Designing an antibody Fv against the sulfur carrier protein ThiS

The site on bacterial ThiS posed a mixed chemical problem. Its strands were rich in valine and isoleucine, one neighbouring loop was acidic, and the C-terminal tail was mostly glycine, with an arginine in its midst. A binder had to cover greasy side chains, accommodate both signs of charge and hold a stretch that offered little besides backbone. Nothing was tested at the bench, so all structures and effects on binding here are computed predictions.

Target sequence: MRVRYGQQEYEFAERMSVRKLLERLGVLPETVVVVRNEEIVTEDEMLDINDEVELIRVVSGGRAGV

Starting Fv: VH: QVQLQESGPGLVKPSETLSLTCTVSGGSIRHIDYESGWIRQPPGKGLEWIGSIISRVPIYYNPSLKSRVTISVDTSKNQFSLKMNSMTAADTAVYYCARAKLEKRGNELILNGGFIAYWGQGTLVTVSS VL: QSALTQPPSVSGAPGQRVAISCTGSSANIGKGYHMHWYQQLPRTAPKLLIYGSDERPSGVPDRFSGSQSGTSASLVITGLQPEDEADYFCQSGDGGEPQNVFGTGTKVTVL

A model of the two together, with the target as the first chain:
Amino acid sequence: MRVRYGQQEYEFAERMSVRKLLERLGVLPETVVVVRNEEIVTEDEMLDINDEVELIRVVSGGRAGV
Amino acid sequence: QVQLQESGPGLVKPSETLSLTCTVSGGSIRHIDYESGWIRQPPGKGLEWIGSIISRVPIYYNPSLKSRVTISVDTSKNQFSLKMNSMTAADTAVYYCARAKLEKRGNELILNGGFIAYWGQGTLVTVSS
Amino acid sequence: QSALTQPPSVSGAPGQRVAISCTGSSANIGKGYHMHWYQQLPRTAPKLLIYGSDERPSGVPDRFSGSQSGTSASLVITGLQPEDEADYFCQSGDGGEPQNVFGTGTKVTVL
């Protein structure tokens, strides 16, 4: 699977859960939303070798850049 | 057309737990642009946010309710739910489920400041002996 | 929870103009959050009327308009119709807690 997190890119040649991916990347689950092939997936869902995965930071904001 | 429908008991005893479910039809709960949330309106009064969630990340819980509220998502059923513990007569209200549109900027999902694109029809919950 | 302040009621005759103010603070619209507006007809759920300060969703007549400046916003209804008699709520994001706030609500009466 290909994984994007900001400017970082990762490749994994194995199937794993979202939870396991976040653990391996050292990413706290509450700080991101995980997208598999343009749909939100949760911690217990599986990611396959051919999946395109993006971690999207969840930030507090407004037009003033909070 | 996206439609939201609340389901759950209309009557809850004092000190017990309210449990409501919202079923989403005509659209996916997995849509990245939307958060799922709950709003209540006491009879003859204004609107109050209870809280919202995207995926399994809580975006917002009303501070006055935070200790009693859990919002959860079941993506396999295209549903999200509200649990509210320790109900009192002051919690009697119409409860709405809602889907609010968020903004994504690059690899960041911008919380708060969104608008409620879809409202459920509302369900009256009465807290009474 | 910090509320946005609206007048409790406004009234007008058919065909007239009414305006509903919504006063926020530096924590919400004064910080650059957009104001959104909802119409609640009697005994119905609210529905989106204006978003992003001044945008109308499909199906909302152009007699409804919104504006925002500083810590205040306004909803204007021109050509007031009997079916516009409803409660109107403003809503904004907030940089504090709670992260979303509603206005106190305004009842529009058509005379």

Heavy and light chain residues carry the prefixes H: and L:, target residues have none, and numbering is sequential along each chain. Each trial was compared with the parent sequence, meaning the best design up to that point. The starting Fv had no reliably predicted position on the target.

Trial 1 combined H:R30I in CDR-H1 with H:I54V in CDR-H2 and scored below the parent sequence. One replacement removed a positive charge and the other trimmed a hydrophobic side chain, but with neither design convincingly docked, no contact could explain the decline.

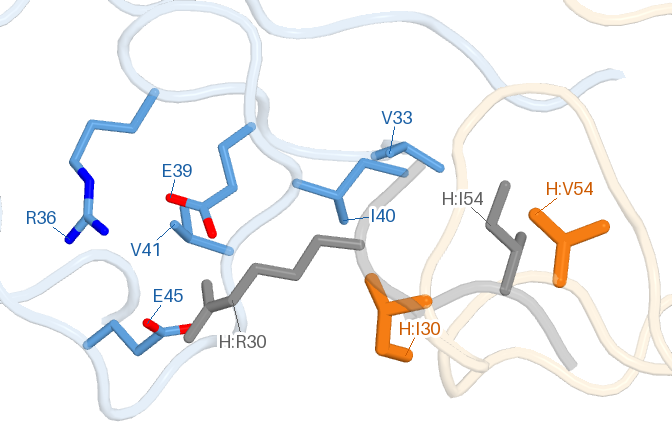
H:R30I and H:I54V near V33, E39, I40 and E45, with old side chains gray, new ones orange and target residues blue. Only one of the repeated predictions is pictured each time, with dashes for its possible hydrogen bonds; the description keeps to bonds found in a majority of the models.

In trial 2, H:R30P, H:I110N and L:Y33K together made the modelled interface deteriorate. They put a proline in CDR-H1 and polar groups in place of hydrophobic ones in CDR-H3 and CDR-L1. The binding mode remained uncertain, and so did the cause.

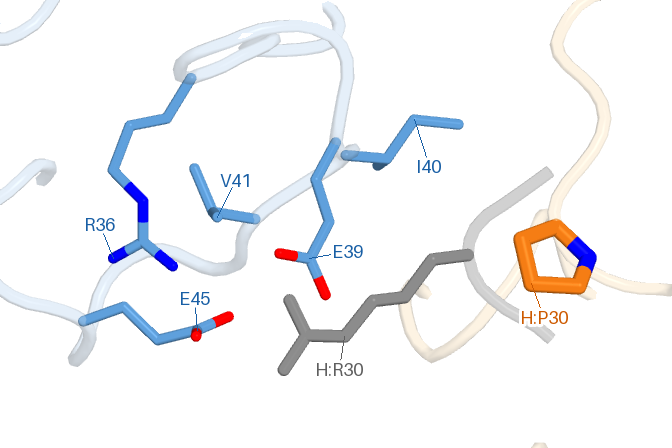
H:R30P with R36, E39, I40 and E45.

Trial 3 introduced H:R56L, H:N112H and L:K31A and scored about level with the parent sequence. Shedding positive charge from CDR-H2 and CDR-L1 while exchanging an amide for an imidazole in CDR-H3 left the Fv without a settled placement.

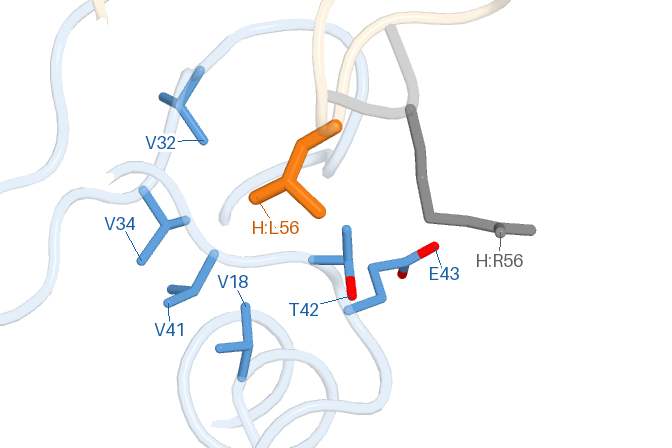
H:R56L with V41, T42 and E43.

Trial 4 tested H:I110L alone, and the modelled interface was essentially unchanged. Moving the branch point of this aliphatic CDR-H3 side chain yielded no dependable docking, so the starting design remained the parent sequence.

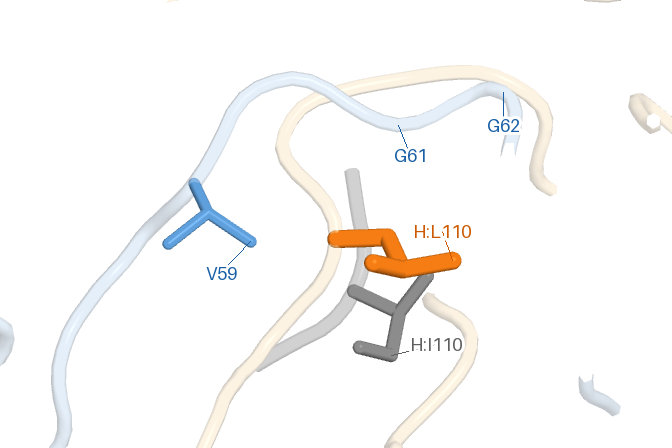
H:I110L with V59, G61 and G62.

With H:I32F and H:K104Y in trial 5, the modelled interface improved, and both replacements were carried forward. The Fv now took up a defined position. H:F32 in CDR-H1 lay against V35, I40 and I56, while H:Y104 in CDR-H3 also reached I56. Broad aromatic rings plausibly suited this cluster of branched hydrophobic side chains, although the trial could not divide the credit between them.

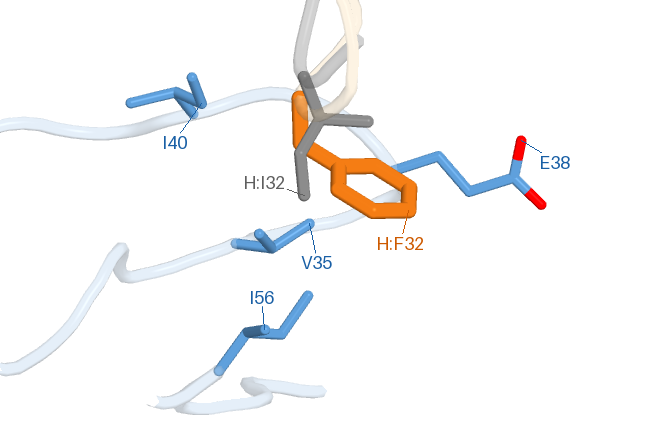
H:I32F with V35, E38, I40 and I56.

Trial 6 made the single replacement H:I110Y, which scored far above the parent sequence and was kept. The isoleucine had only grazed V59, G61 and G62, whereas the tyrosine packed against V59, and elsewhere H:R56 settled onto T42. The ring probably supplied reach and flat surface where the strand ran into the tail. Leucine had offered no such benefit, though it had been tried in a design that was not yet docked.

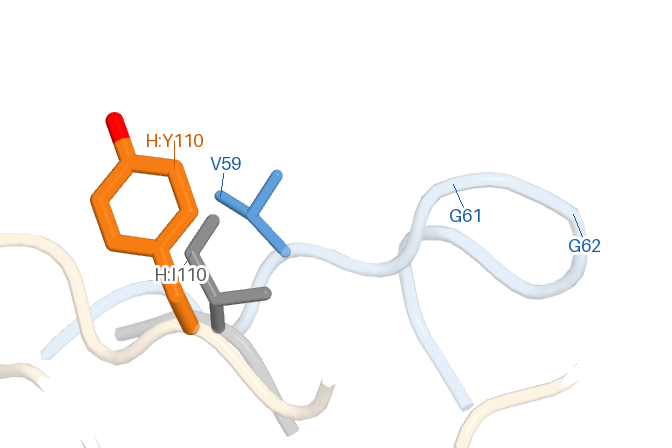
H:I110Y with V59, G61 and G62.

Trial 7 brought together H:I54L, H:S55G and L:H34D, and the modelled interface improved, so the set entered the parent sequence. H:I54 had merely brushed V33 and I40, but leucine rested properly on I40. Its neighbour did the reverse, with glycine giving up most of the serine's contact with I40. H:H31 also gained packing and hydrogen bonding to E38, while L:34 stayed clear of the target before and after. Handing I40 from a small polar residue to a leucine made chemical sense, but no replacement was tested alone.

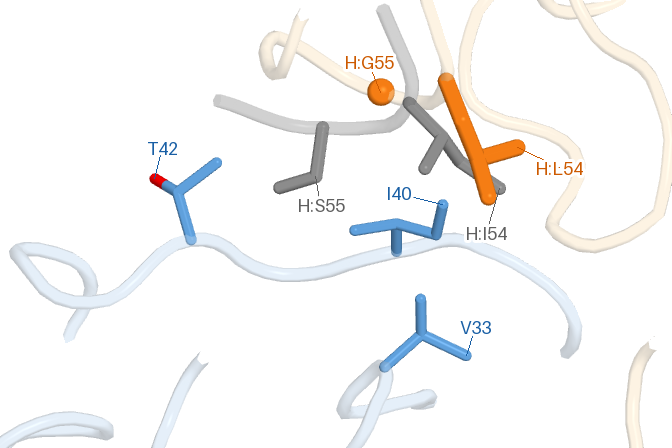
H:I54L and H:S55G with V33, I40 and T42.

Trial 8, with H:F32L, H:N112Y and H:G114F, scored far below the parent sequence. Leucine at H:32 still met V35 and I40 but lost the phenylalanine's packing on E38 and I56, along with its backbone hydrogen bond to E38. Tyrosine at H:112 gave up the asparagine's hydrogen bond to the G61 backbone and found no lasting substitute. The Fv shifted, and H:S28 and H:H31 let go of E39 and E38. New contacts with R63, through H:F114 packing and an H:E35 salt bridge, did not compensate. Anchors at both ends of the site appeared to have loosened at once.

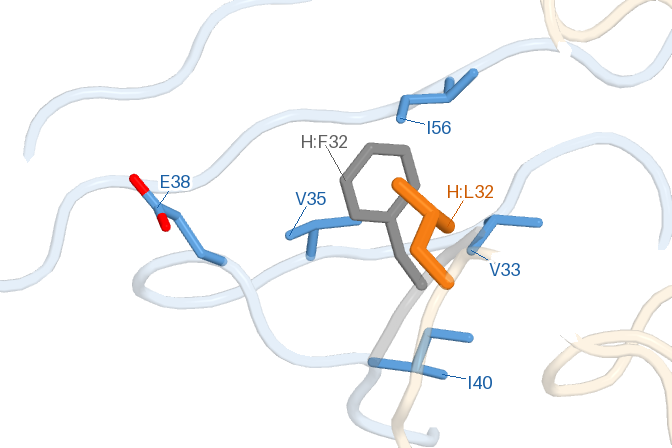
H:F32L with V35, E38, I40 and I56.

In trial 9, H:E103I, H:N107D and H:L109S caused a large deterioration of the modelled interface. The variant could no longer be placed with confidence. In the parent sequence, H:E103 had formed a salt bridge with R63, H:N107 had lightly touched E54, I56 and R57, and the H:L109 backbone had hydrogen bonded to that of R57 and V59. Serine could in principle make the same backbone bonds, but it may have supported the extended loop less well, and aspartate near E54 may have been repelled. These possibilities could not be separated from the loss of the salt bridge.

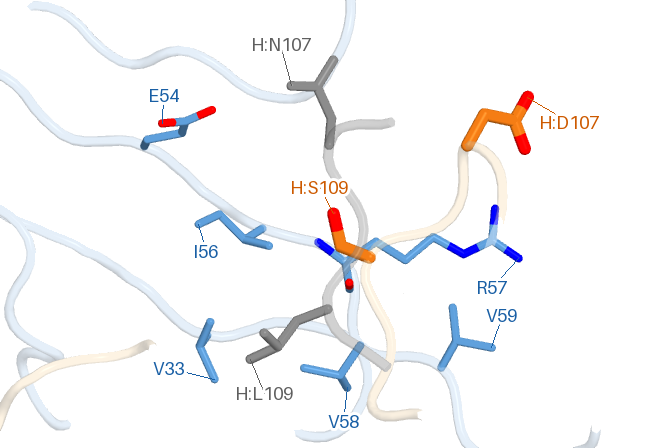
H:L109S and H:N107D, laid onto the earlier design's pose, with E54, I56, R57 and V59.

Trial 10 combined H:E35S, L:G93Y and L:E97L, scored above the parent sequence and took its place. Glycine at L:93 in CDR-L3 had made no steady contact, but tyrosine lay against G61 and G62. Glycines leave their peptide planes exposed, which suits a flat ring. CDR-H3 also gained packing, with H:R105 on R63, H:Y110 on G62 and H:L111 on V59. The other replacements removed acids that had no stable contact with the target. The tyrosine was thus the most visible explanation, though indirect effects of the others remained possible.

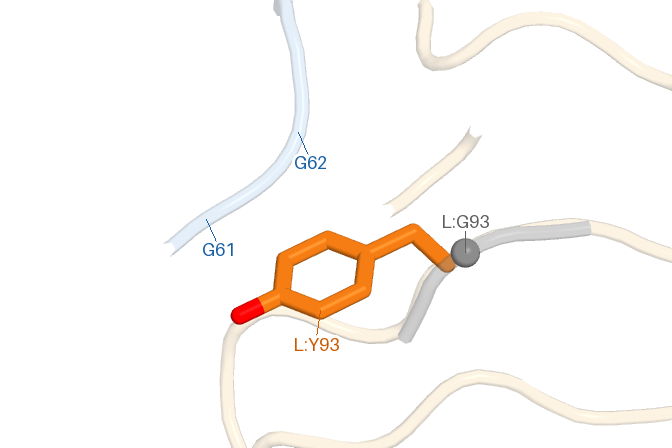
L:G93Y with G61 and G62.

Trial 11 made H:E108W, H:L109I and L:Y93H, and the modelled interface deteriorated sharply. No trustworthy binding mode survived. H:E108 had packed along R57 and V59, H:L109 had paired with their backbone, and L:Y93 had covered G61 and G62. A bulky indole, a new beta branch or a smaller ring could each have disturbed this continuous stretch of contact.

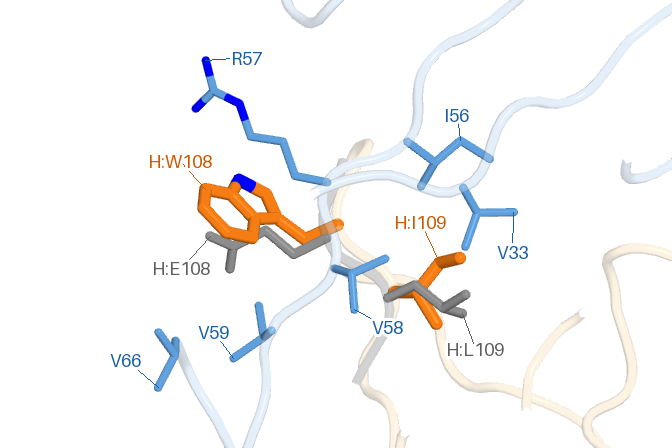
H:L109I and H:E108W with I56, R57, V58 and V59.

The pair H:S28K and H:L111Y in trial 12 scored far below the parent sequence. Lysine exchanged the serine's hydrogen bond to E39 for packing and a salt bridge. Tyrosine at H:111 retained the backbone bond to V59 and the packing on V59 and S60, but lost the leucine's contact with V58. CDR-H2 picked up contacts with E30, V33 and V58, while H:F32 came away from I40, H:E108 from R57 and H:Y110 from R63. Either replacement might have pushed the Fv out of its fit, and the new salt bridge did not rescue it.

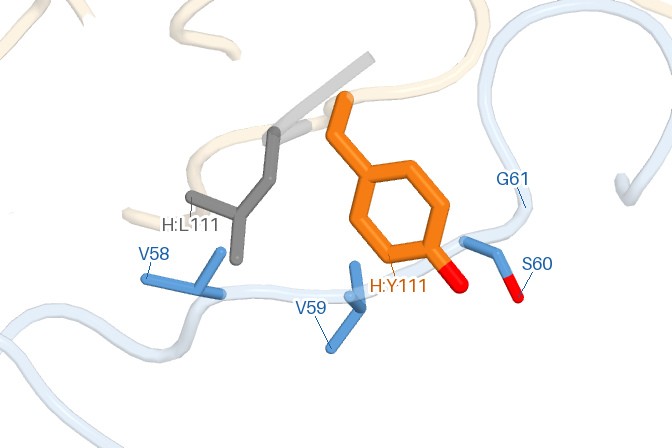
H:L111Y with V58, V59, S60 and G61.

Trial 13 tried H:R105E with H:N112H and left the modelled interface about as it was. Glutamate removed the like-charge encounter between H:R105 and R63 and still packed there, but formed no salt bridge. Histidine preserved the packing and backbone bond with G61 while losing the asparagine's hydrogen bond to the S60 backbone. H:L111 packing on V59 and the L:K31 backbone bond to G65 also disappeared. Relief of repulsion may have offset these losses, or neither mattered much. The variant was not adopted.

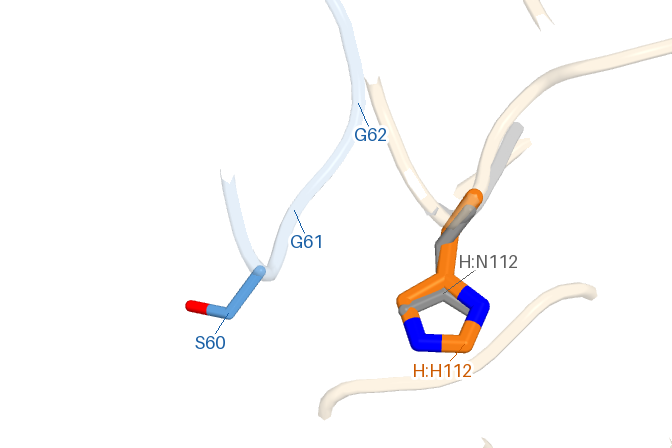
H:N112H with S60, G61 and G62.

In trial 14, H:R56L, H:E103I and H:Y104K scored roughly level with the parent sequence, which was retained. The new side chains packed on the same partners as the old, T42, R63 and I56 respectively. The arginine's hydrogen bond to T42 was lost, and H:N107 gained contact with G6. These positions seemed to need mainly some hydrocarbon surface, which even a lysine stem provides. In hindsight, this made H:F32 the likelier contributor in trial 5 and H:E103I a less likely culprit in trial 9, although the backgrounds differed.

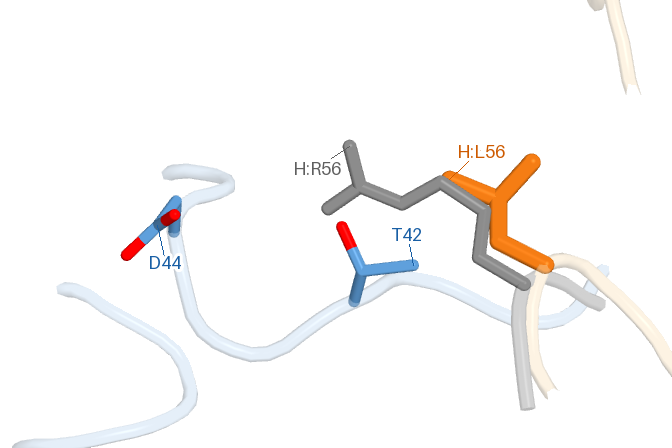
H:R56L with T42 and D44.

Trial 15 combined H:R56Y, H:L109I and L:Y93T, and the modelled interface deteriorated greatly. Tyrosine at H:56 packed on T42 without the hydrogen bond. Isoleucine at H:109 kept the backbone pairing and added packing on I56 and V58, while threonine at L:93 no longer reached the tail. H:N107 gained G6, but H:E103 and H:R105 left R63, and H:L111 lost its packing on V59. A weakened hold on the tail was a reasonable reading. However, both this trial and trial 11 changed H:109 and L:93 together, so neither position could be singled out.

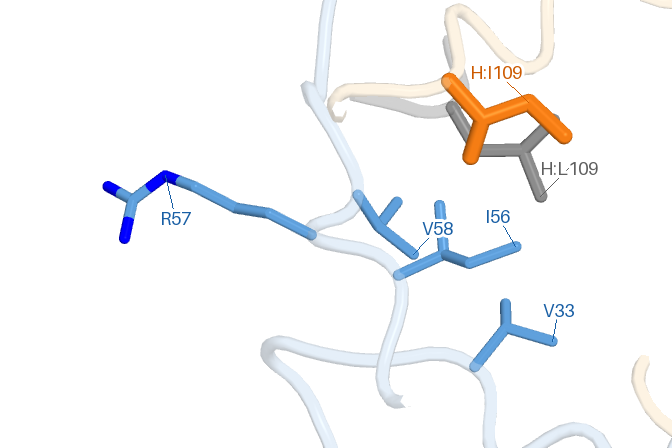
H:L109I with V33, I56, R57 and V58.

Trial 16, comprising H:Y104L, H:N112H and L:K31A, scored below the parent sequence. Leucine maintained the contact with I56. Histidine still lay on G61 but now lacked the hydrogen bonds to both S60 and G61, and alanine at L:31 lost the backbone bond to G65. H:E103 and H:R105 also withdrew from R63, while H:N107 gained G6. Since H:N112H and a different change at H:104 had each been tolerated in other combinations, the decline may have reflected accumulated losses along the tail.

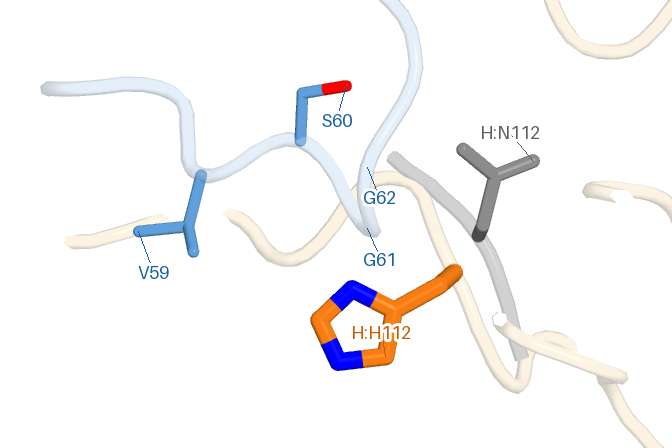
H:N112H with V59, S60, G61 and G62.

The best design overall was that of trial 10, which scored far above the start and had a confidently predicted interface. It carried H:I32F, H:E35S, H:I54L, H:S55G, H:K104Y, H:I110Y, L:H34D, L:G93Y and L:E97L.

Final Fv: VH: QVQLQESGPGLVKPSETLSLTCTVSGGSIRHFDYSSGWIRQPPGKGLEWIGSILGRVPIYYNPSLKSRVTISVDTSKNQFSLKMNSMTAADTAVYYCARAKLEYRGNELYLNGGFIAYWGQGTLVTVSS VL: QSALTQPPSVSGAPGQRVAISCTGSSANIGKGYDMHWYQQLPRTAPKLLIYGSDERPSGVPDRFSGSQSGTSASLVITGLQPEDEADYFCQSYDGGLPQNVFGTGTKVTVL

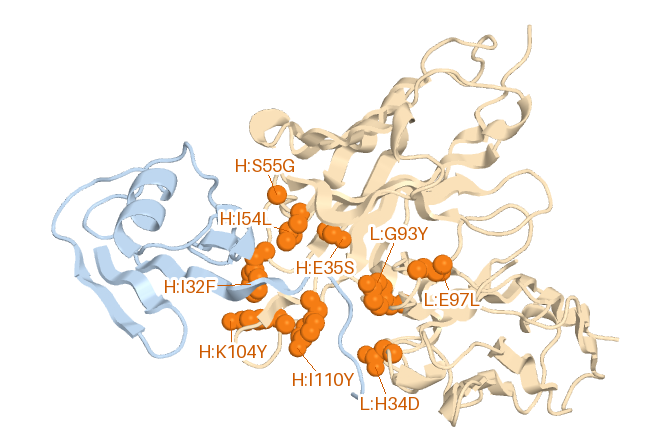
The whole final complex, with the target pale blue, the binder pale orange and side chains that differ from the start as orange spheres.

For this target, the predictions favored hydrophobic cover over V35, I40 and I56, supplied by phenylalanine at H:32 with leucine at H:54 on I40. Polar contacts bordered that patch, with H:S28 hydrogen bonding to E39 and H:R30 bonding to the I40 backbone and forming a salt bridge with E45. The models also favored a CDR-H3 that paired backbone to backbone with R57, V59 and G61, using leucines at H:109 and H:111 and a compact polar residue, asparagine or possibly histidine, at H:112. The tail was best held by tyrosines at H:110, L:33 and L:93, with L:31 and L:32 bonding to the G65 backbone. The tyrosine at H:110 was the only gain traced to a single replacement.

Positions H:56 and H:103 to H:105 looked more permissive, provided they kept their packing. The changes to avoid, all inferred from combined replacements, were shrinking the rings at H:32 or L:93, replacing H:L109, and crowding H:108, H:111 or H:112 with large aromatics. Extra salt bridges did not improve predicted binding when the existing packing and hydrogen bonds were lost along the way.